Client: My target is a fungal Cupin 2 conserved barrel domain-containing protein, possibly just one domain of it.

Its sequence is: MARREKEEEVRSWGFSHVFTWADGPNAYYSPHTHNGLTTHLILKGQLTIMYPGDDAPEKETFGVGSRIDVDAGRVHEVWIGDGGCTYVIGEK

My starting nanobody is: QLQLVESGGGLVQAGGSLRLSCTASGSTYPMGWFRQGPGKEREFVAVISEDGTIKYYVDSVKGRFTISRDNAKNTLYLQMNSLKSEDTAVYYCAANSLDDIDYLYWGKGTRVTVSS

The predicted pose of the binder on its target:
């Protein structure tokens, strides 16, 4: 299964800015936002996300096959798993 | 082992421009720029897909910075225009090698100082 097939799948969901990225083990992304709706399709490894602006924020971990959508302007914080994480990113 | 060598950093006045380069020792892969300002964590700046057709920027540089690549030369570029003092940082090249199991490789960095 080529990465290109998964990128085409994400495009079929309506995202025009699509590519694949891999983070190394334990990478950390402090709270941040994006201007547009973004999606993440996990191809390998795990990532954990939390929304610190929520009333009772909780960490949630996602693995291979998961789709994670983040609304435009929603503050989120991300931890990459011990084995890294490869994912297709889409943005509207 | 993929090796990444940045160049083009320097001292520039606010409002000025610089062009950073990063030469890779290997094949085509997704690449990006990150930066670490004085006393700050390393932050994402921009990424570009393998074929150069898809580019993504952090909001603070959108409209001012342009990421590009020349795959014939295995070289990644960052054109930085309208520079601000907040852009002062060590800029790092990063790449995912398609020959390895999706490893993220880093260069040693190139320093950019923006003076007012």
């Amino acid at each position: 299964m080529a990465r290109r097939e998964k990128e085409e799948e994400v495009r079929s969901w309506g995202f025009s800015h699509v590519f694949t990225w891999a983070d190394g083990p334990n990478a950390y992304y402090s709270p941040h936002t994006h201007n547009g709706l973004t999606t993440h399709l996990i191809l390998k490894g795990q990532l954990t996300i939390m929304y610190p602006g929520d009333d009772a924020p909780e960490k949630e971990t996602f693995g291979v096959g998961s789709r994670i959508d983040v609304d435009a302007g929603r503050v989120h914080e991300v931890w990459i798993g011990d084995g890294g994480c490869t994912y297709v990113i889409g943005e509207k | 082992q993929l090796q990444l060598v940045e160049s083009g950093g320097g001292l520039v006045q606010a409002g000025g421009s610089l062009r950073l380069s990063c030469t890779a020792s290997g094949s085509t892969y997704p690449m990006g720029w990150f930066r670490q300002g004085p006393g700050k964590e390393r932050e994402f700046v921009a990424v570009i897909s393998e074929d150069g057709t898809i580019k993504y920027y952090v909001d603070s540089v959108k409209g001012r910075f342009t990421i590009s690549r020349d795959n014939a030369k295995n070289t990644l570029y960052l054109q930085m225009n309208s520079l601000k003092s907040e852009d002062t940082a060590v800029y790092y090249c990063a790449a995912n090698s398609l020959d390895d199991i999706d490893y993220l490789y880093w260069g040693k960095g190139t320093r950019v100082t923006v003076s007012s």

What does the site look like?

Consultant: It centers on a target strand carrying the aromatic F19 and W21. Binder P30, F34, V47, N96 and L104 gather around that tryptophan, while I54 and Y56 lie against the phenylalanine. Numbering is sequential along each chain, with no antibody scheme. The structures and the effects of every substitution are computed predictions, not measurements.

Client: Does the M31I+E50W+N96L variant show enhanced affinity over the starting design?

Consultant: No, predicted affinity is diminished. Originally, binder M31 grazes target W21, E50 forms a salt bridge with target R3, and N96 hydrogen-bonds to the backbone of target A22. The new side chains cannot supply those polar links, but the variant has no reliable pose to reveal which change matters. The starting design remains the current lead.

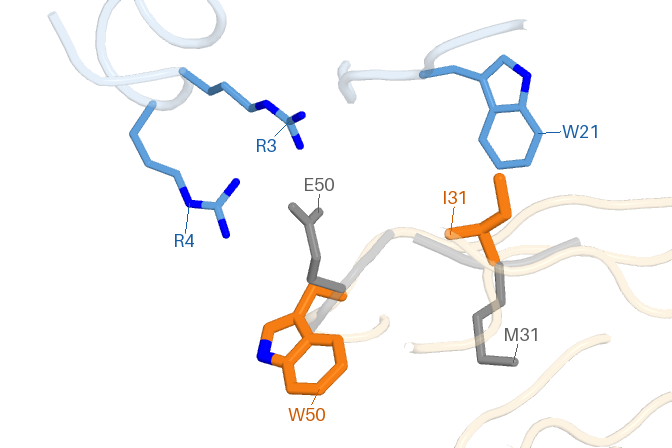
E50W and M31I near target R3, R4 and W21, with old side chains gray, new ones orange and target residues blue. Dashes in these pictures mark polar contacts in a single prediction; some don't hold up in repeat predictions, and the text doesn't count them.

Client: What happens to binding when the binder carries N96L alone?

Consultant: Binding probably deteriorates. N96, in CDR3, rests against target W21 and A22, whereas the leucine variant cannot be placed with confidence. Leucine is similar in size but cannot make the side-chain hydrogen bond, which suggests that polarity matters here.

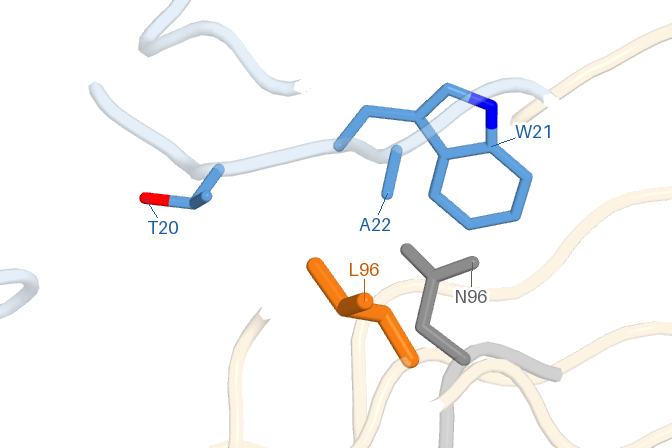
N96L beside target T20, W21 and A22.

Client: Tell me whether M31V+Y56T+D102I affects how the binder binds.

Consultant: It seems to: predicted binding weakens, and the pose becomes uncertain. Binder Y56 lies against target F19, H34 and E91, while M31 and D102 make only glancing contact. Losing the large ring is a plausible cause, though this design doesn't isolate it.

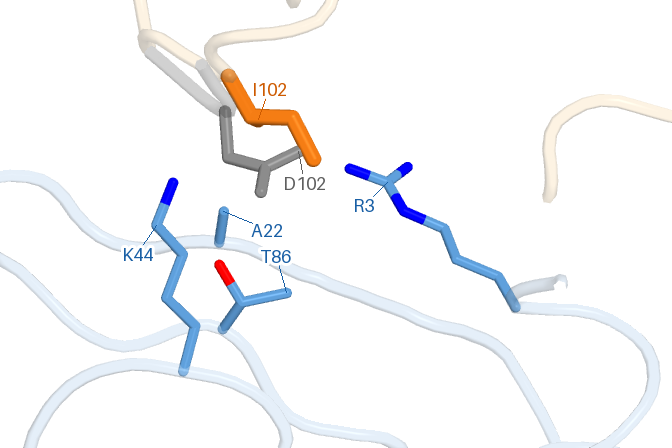
D102I near target R3, A22, K44 and T86.

Client: Is I101W+Y103K likely to hurt the interaction?

Consultant: No, it is predicted to help, and this becomes the current lead. Neither original CDR3 residue has a steady target contact. W101 now reaches target T20, L43 and T86, while K103 still has no partner. Binder D59 and K62 also gain hydrogen bonds to target T33. The added surface may help, but the two substitutions cannot be credited separately.

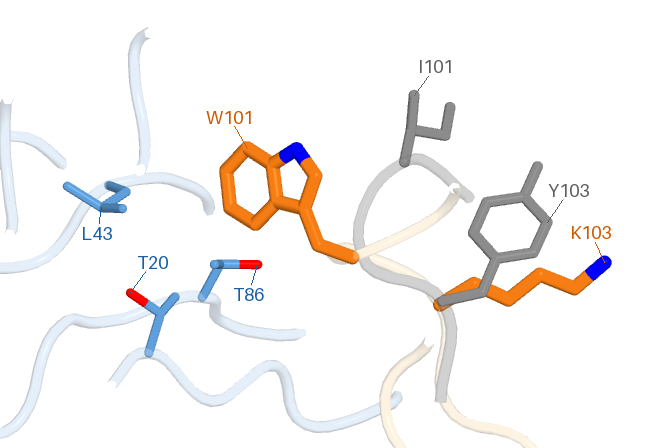
I101W and Y103K with target T20, L43 and T86.

Client: Does I54A+S97D+L104Q show enhanced affinity over the current lead?

Consultant: Yes, predicted affinity is enhanced, and all three are carried forward. In CDR2, A54 keeps target H17 and F19 but releases V18, and nearby binder Y56 trades a hydrogen bond to target E91 for one to the H17 backbone. In CDR3, D97, like the serine, has no steady contact. Q104 replaces leucine's contact with target W21 by hydrogen bonds to the A22 and G24 backbone. Both regions may benefit from pairing with the target's main chain.

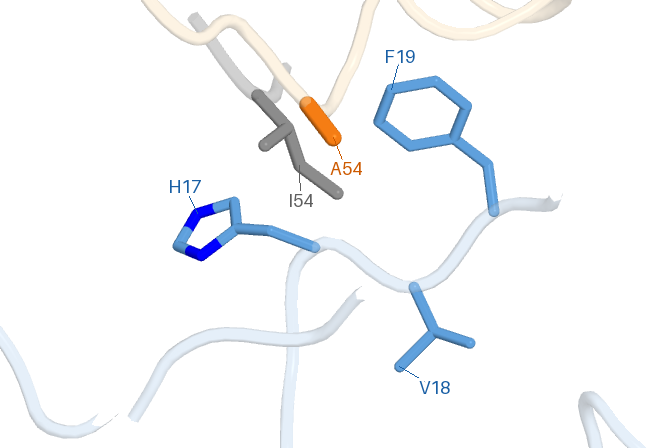
I54A beside target H17, V18 and F19.

Client: What happens to binding with K55T?

Consultant: It probably stays level. Although this position lies between two interface residues, neither lysine nor threonine steadily touches the target. The current lead keeps K55.

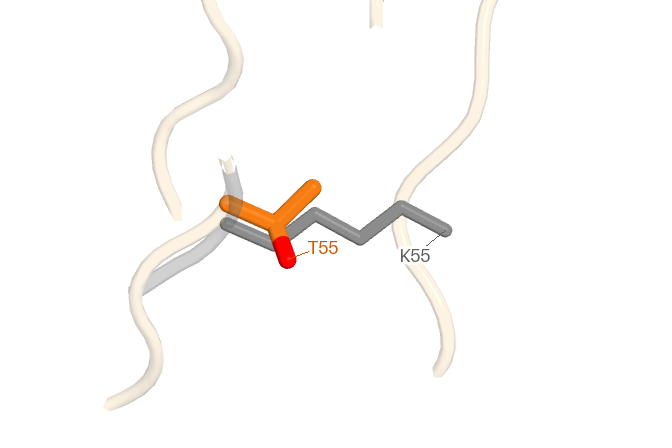
K55T, with no target residue close enough to be drawn.

Client: Tell me whether W101D affects binding.

Consultant: It seems to: predicted binding improves greatly, making this the current lead. The tryptophan, by now resting against target A2, R3, L43 and T86, gives way to an aspartate that forms a salt bridge with target K44. Binder D99 gains a salt bridge to target R3, and D102 meets target A22 and hydrogen-bonds to T86. An acidic CDR3 apparently suits this basic patch better than a bulky one.

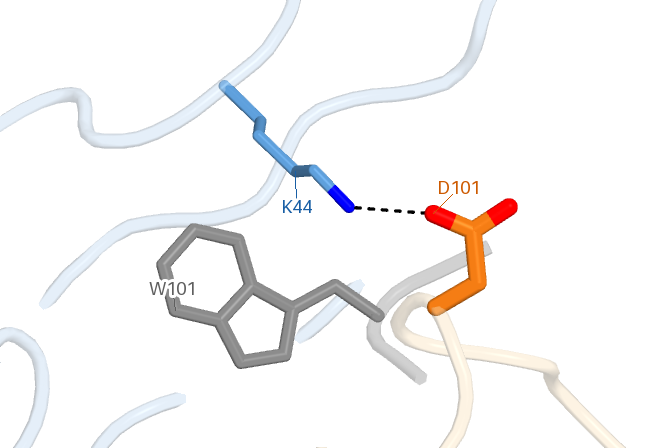
W101D with target K44.

Client: Could you let me know whether E50G+T53S+A54M is likely to hurt?

Consultant: Yes, it likely hurts the modelled interaction. Within CDR2, G50 loses the salt bridge to target R3, S53 loses a faint touch on target H17, and M54 extends to target V18. Binder Y56 gives up its hydrogen bonds to the backbone of target H17 and E91, though it gains H34 contact and another bond to E91. The lost charge or the added bulk could be responsible.

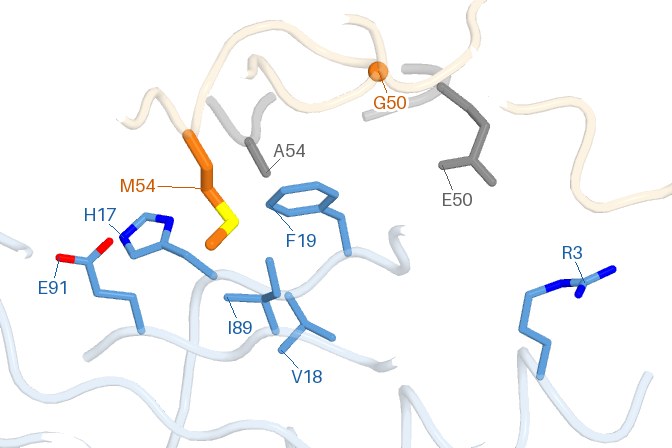
A54M and E50G with target R3, H17, V18, F19 and E91.

Client: Does G32N show enhanced affinity over the current lead?

Consultant: No, computed affinity is sharply diminished, with no dependable pose. Binder G32, just after CDR1, brushes target W21. Having no side chain, glycine may leave room for that ring which asparagine would fill.

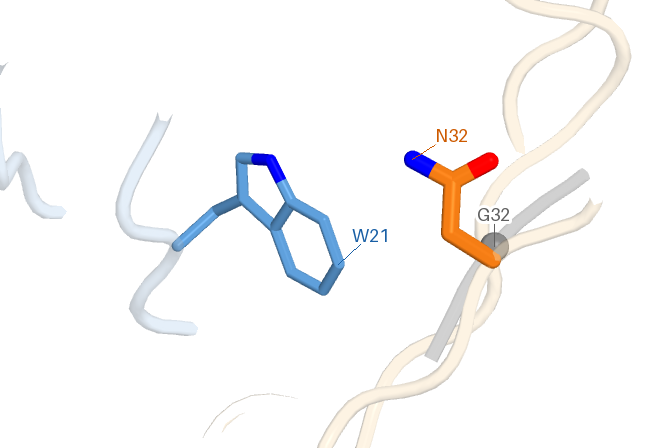
G32N beside target W21.

Client: What happens when the binder carries M31Y+Q104K?

Consultant: Binding is expected to deteriorate badly, and no clear arrangement emerges. Binder M31 only skims target W21, but Q104 bonds to the backbone of target A22 and G24. Glutamine can both donate and accept hydrogen bonds, while lysine only donates. That could matter, as could the tyrosine's size.

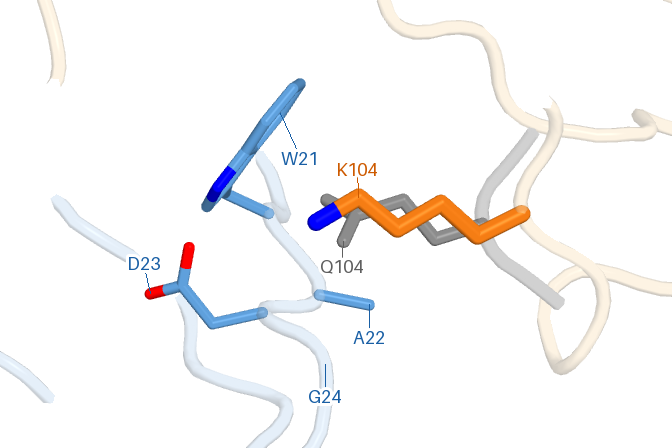
Q104K near target W21, A22, D23 and G24.

Client: Tell me whether E50G+A54I+D101P affects binding.

Consultant: It seems to: predicted binding weakens greatly. G50 loses the salt bridge to target R3, and P101 exchanges the one to target K44 for contact with T20 and T86. I54 reaches target V18, while binder Y56 again loses its bonds to the target backbone. The extra nonpolar contact apparently cannot replace those polar links.

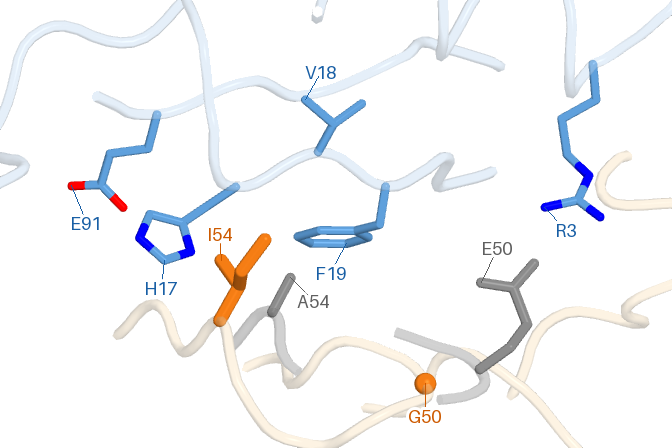
A54I and E50G with target R3, H17, V18, F19 and E91.

Client: Is S49V+N96Y+Q104R likely to hurt the interaction?

Consultant: Yes, the prediction is that it hurts severely, leaving the pose unresolved. In the current lead, S49 sits against target F19, and the amides N96 and Q104 bond to the target backbone. Each replacement is larger, so crowding and lost hydrogen bonds are both possible.

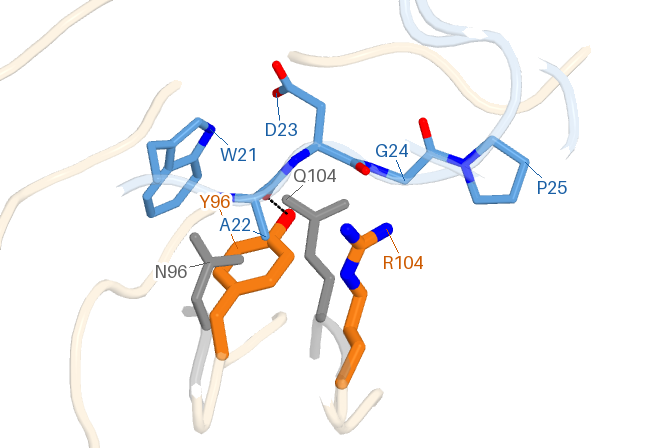
Q104R and N96Y along target W21 through P25.

Client: Does V47W show enhanced affinity over the current lead?

Consultant: No, predicted affinity is greatly diminished. Binder V47, just before CDR2, nestles against target F19 and W21. Tryptophan keeps both and adds target Y29, Y87 and I89, but binder Y56 loses its bond to the backbone of target E91. The large ring may disturb a close fit, so touching more need not mean fitting better.

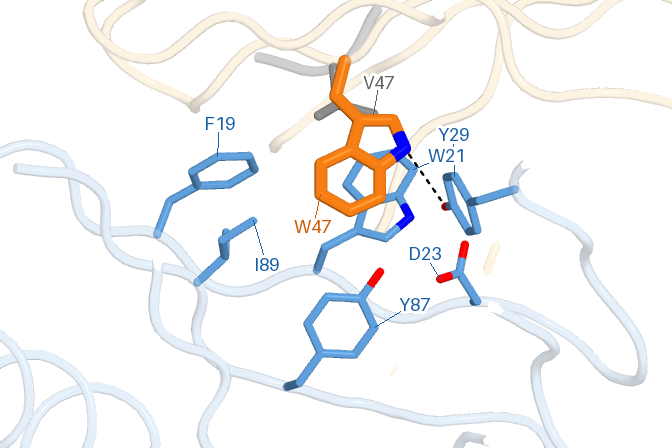
V47W among target F19, W21, Y29, Y87 and I89.

Client: What happens to binding with P30A+S49N+A54I?

Consultant: It probably deteriorates. A30 keeps proline's contacts with target F19 and W21, N49 stays on F19, and I54 adds target V18. Binder E50 is no longer near the like-charged target E7, yet Y56 swaps its bonds to the target backbone for a different bond to E91. That echoes the other designs that enlarge position 54.

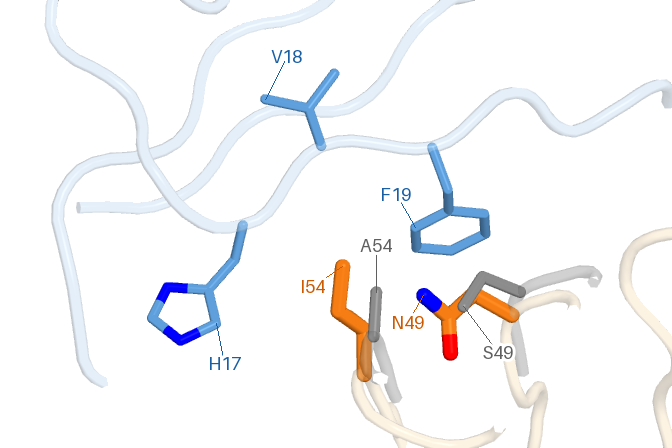
A54I and S49N beside target H17, V18 and F19.

Client: Tell me whether M31F affects binding.

Consultant: It seems to: modelled binding weakens. Methionine and phenylalanine both just graze target W21 from the end of CDR1, so the contacts don't explain this result.

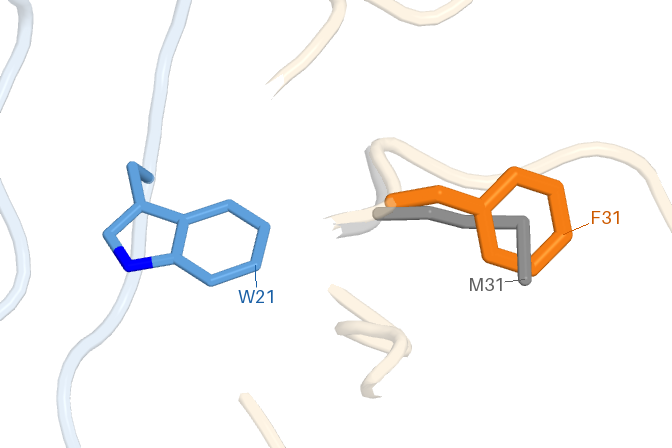
M31F near target W21.

Client: Could you let me know whether S49F is likely to hurt?

Consultant: Yes, it is expected to hurt a great deal. The small S49 in CDR2 lies directly against target F19, and the variant finds no convincing placement. There is probably too little space for another ring.

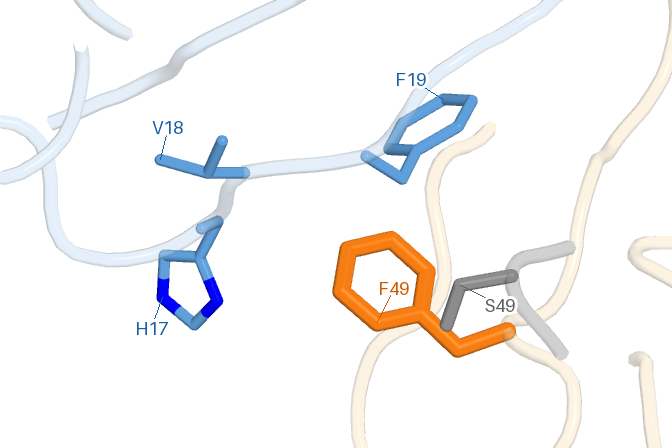
S49F beside target H17, V18 and F19.

Client: Does Y56F show enhanced affinity over the current lead?

Consultant: No, predicted affinity is diminished. The ring, just past CDR2, still meets target F19, I89 and E91, but its H17 contact and the bonds to the H17 and E91 backbone disappear. Binder D59 also stops resting against target T33. Since only the hydroxyl is removed, its hydrogen bonding appears valuable.

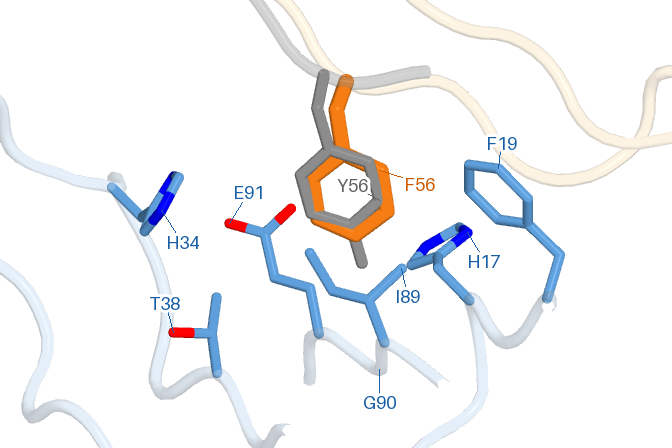
Y56F with target H17, F19, H34, I89 and E91.

Client: What happens when the binder carries A54Y+L98D+Q104F?

Consultant: Predicted binding deteriorates sharply, and the pose shifts. Y54 adds a hydrogen bond to target E91, and D98 trades leucine's contacts with target R3 and T20 for a salt bridge to R3. F104 spreads over target W21 through G24 without glutamine's backbone bonds. Binder Y56 loses target F19 and its bond to H17. The new contacts seem a poor exchange for the earlier alignment.

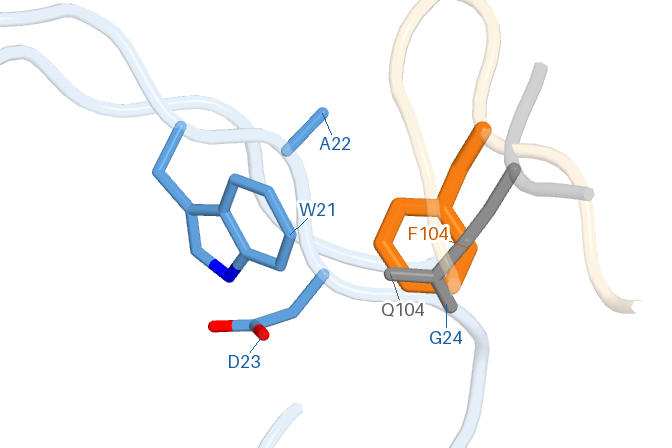
Q104F along target W21, A22, D23 and G24.

Client: Tell me whether A54I alone affects binding.

Consultant: It seems to: predicted binding weakens greatly. Isoleucine regains target V18, but binder P30 and V47 lose target F19, and Y56 loses its bond to the target H17 backbone while gaining contacts with H34 and E91. This isolates position 54, where a small residue probably lets its neighbors settle closer. The milder loss with P30A+S49N+A54I suggests that effects don't simply add.

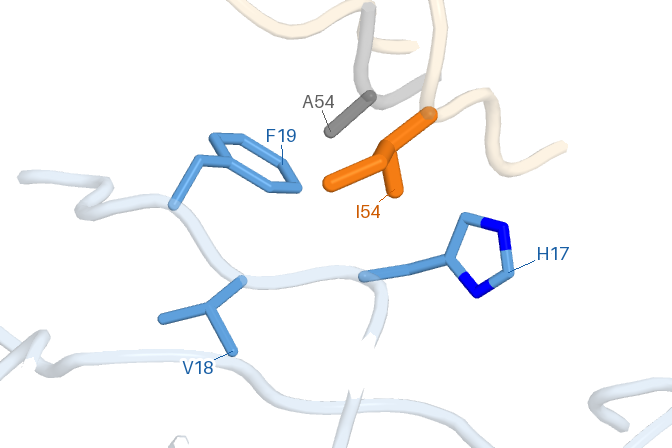
A54I beside target H17, V18 and F19.

Client: Which design is best overall?

Consultant: The one carrying I54A+S97D+I101D+Y103K+L104Q, which is predicted to bind far better than the start and has a confidently modelled interface.

Its sequence is: QLQLVESGGGLVQAGGSLRLSCTASGSTYPMGWFRQGPGKEREFVAVISEDGTAKYYVDSVKGRFTISRDNAKNTLYLQMNSLKSEDTAVYYCAANDLDDDDKQYWGKGTRVTVSS

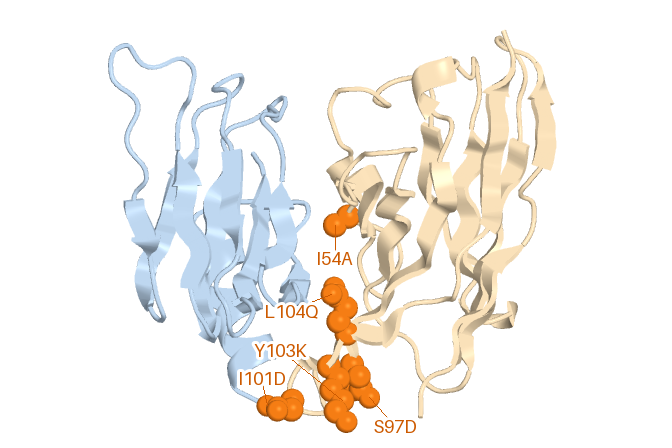
The whole final complex, with the target pale blue, the binder pale orange and side chains that differ from the start as orange spheres.

Client: So what does this target want from a binder?

Consultant: The predictions favor a close fit around target F19 and W21, supplied by binder P30, F34 and V47, with glycine at 32 and small side chains at 49 and 54. Around that core, they favor hydrogen bonds to the target backbone from tyrosine at 56 and amides at 96 and 104, although Q104 is never changed alone. Binder D59 and K62 add bonds to target T33.

They also favor acidic residues facing the target's basic ones: binder D101 and D102 toward K44, and E50 and D99 toward R3. Of these, D101 has the most direct support.

They disfavor extra bulk at binder positions 32, 47, 49 and 54, phenylalanine at 31, and stripping the polar groups from 56 or 96. Here, added contact is worth keeping only when the surrounding hydrogen bonds and charge pairs still fit.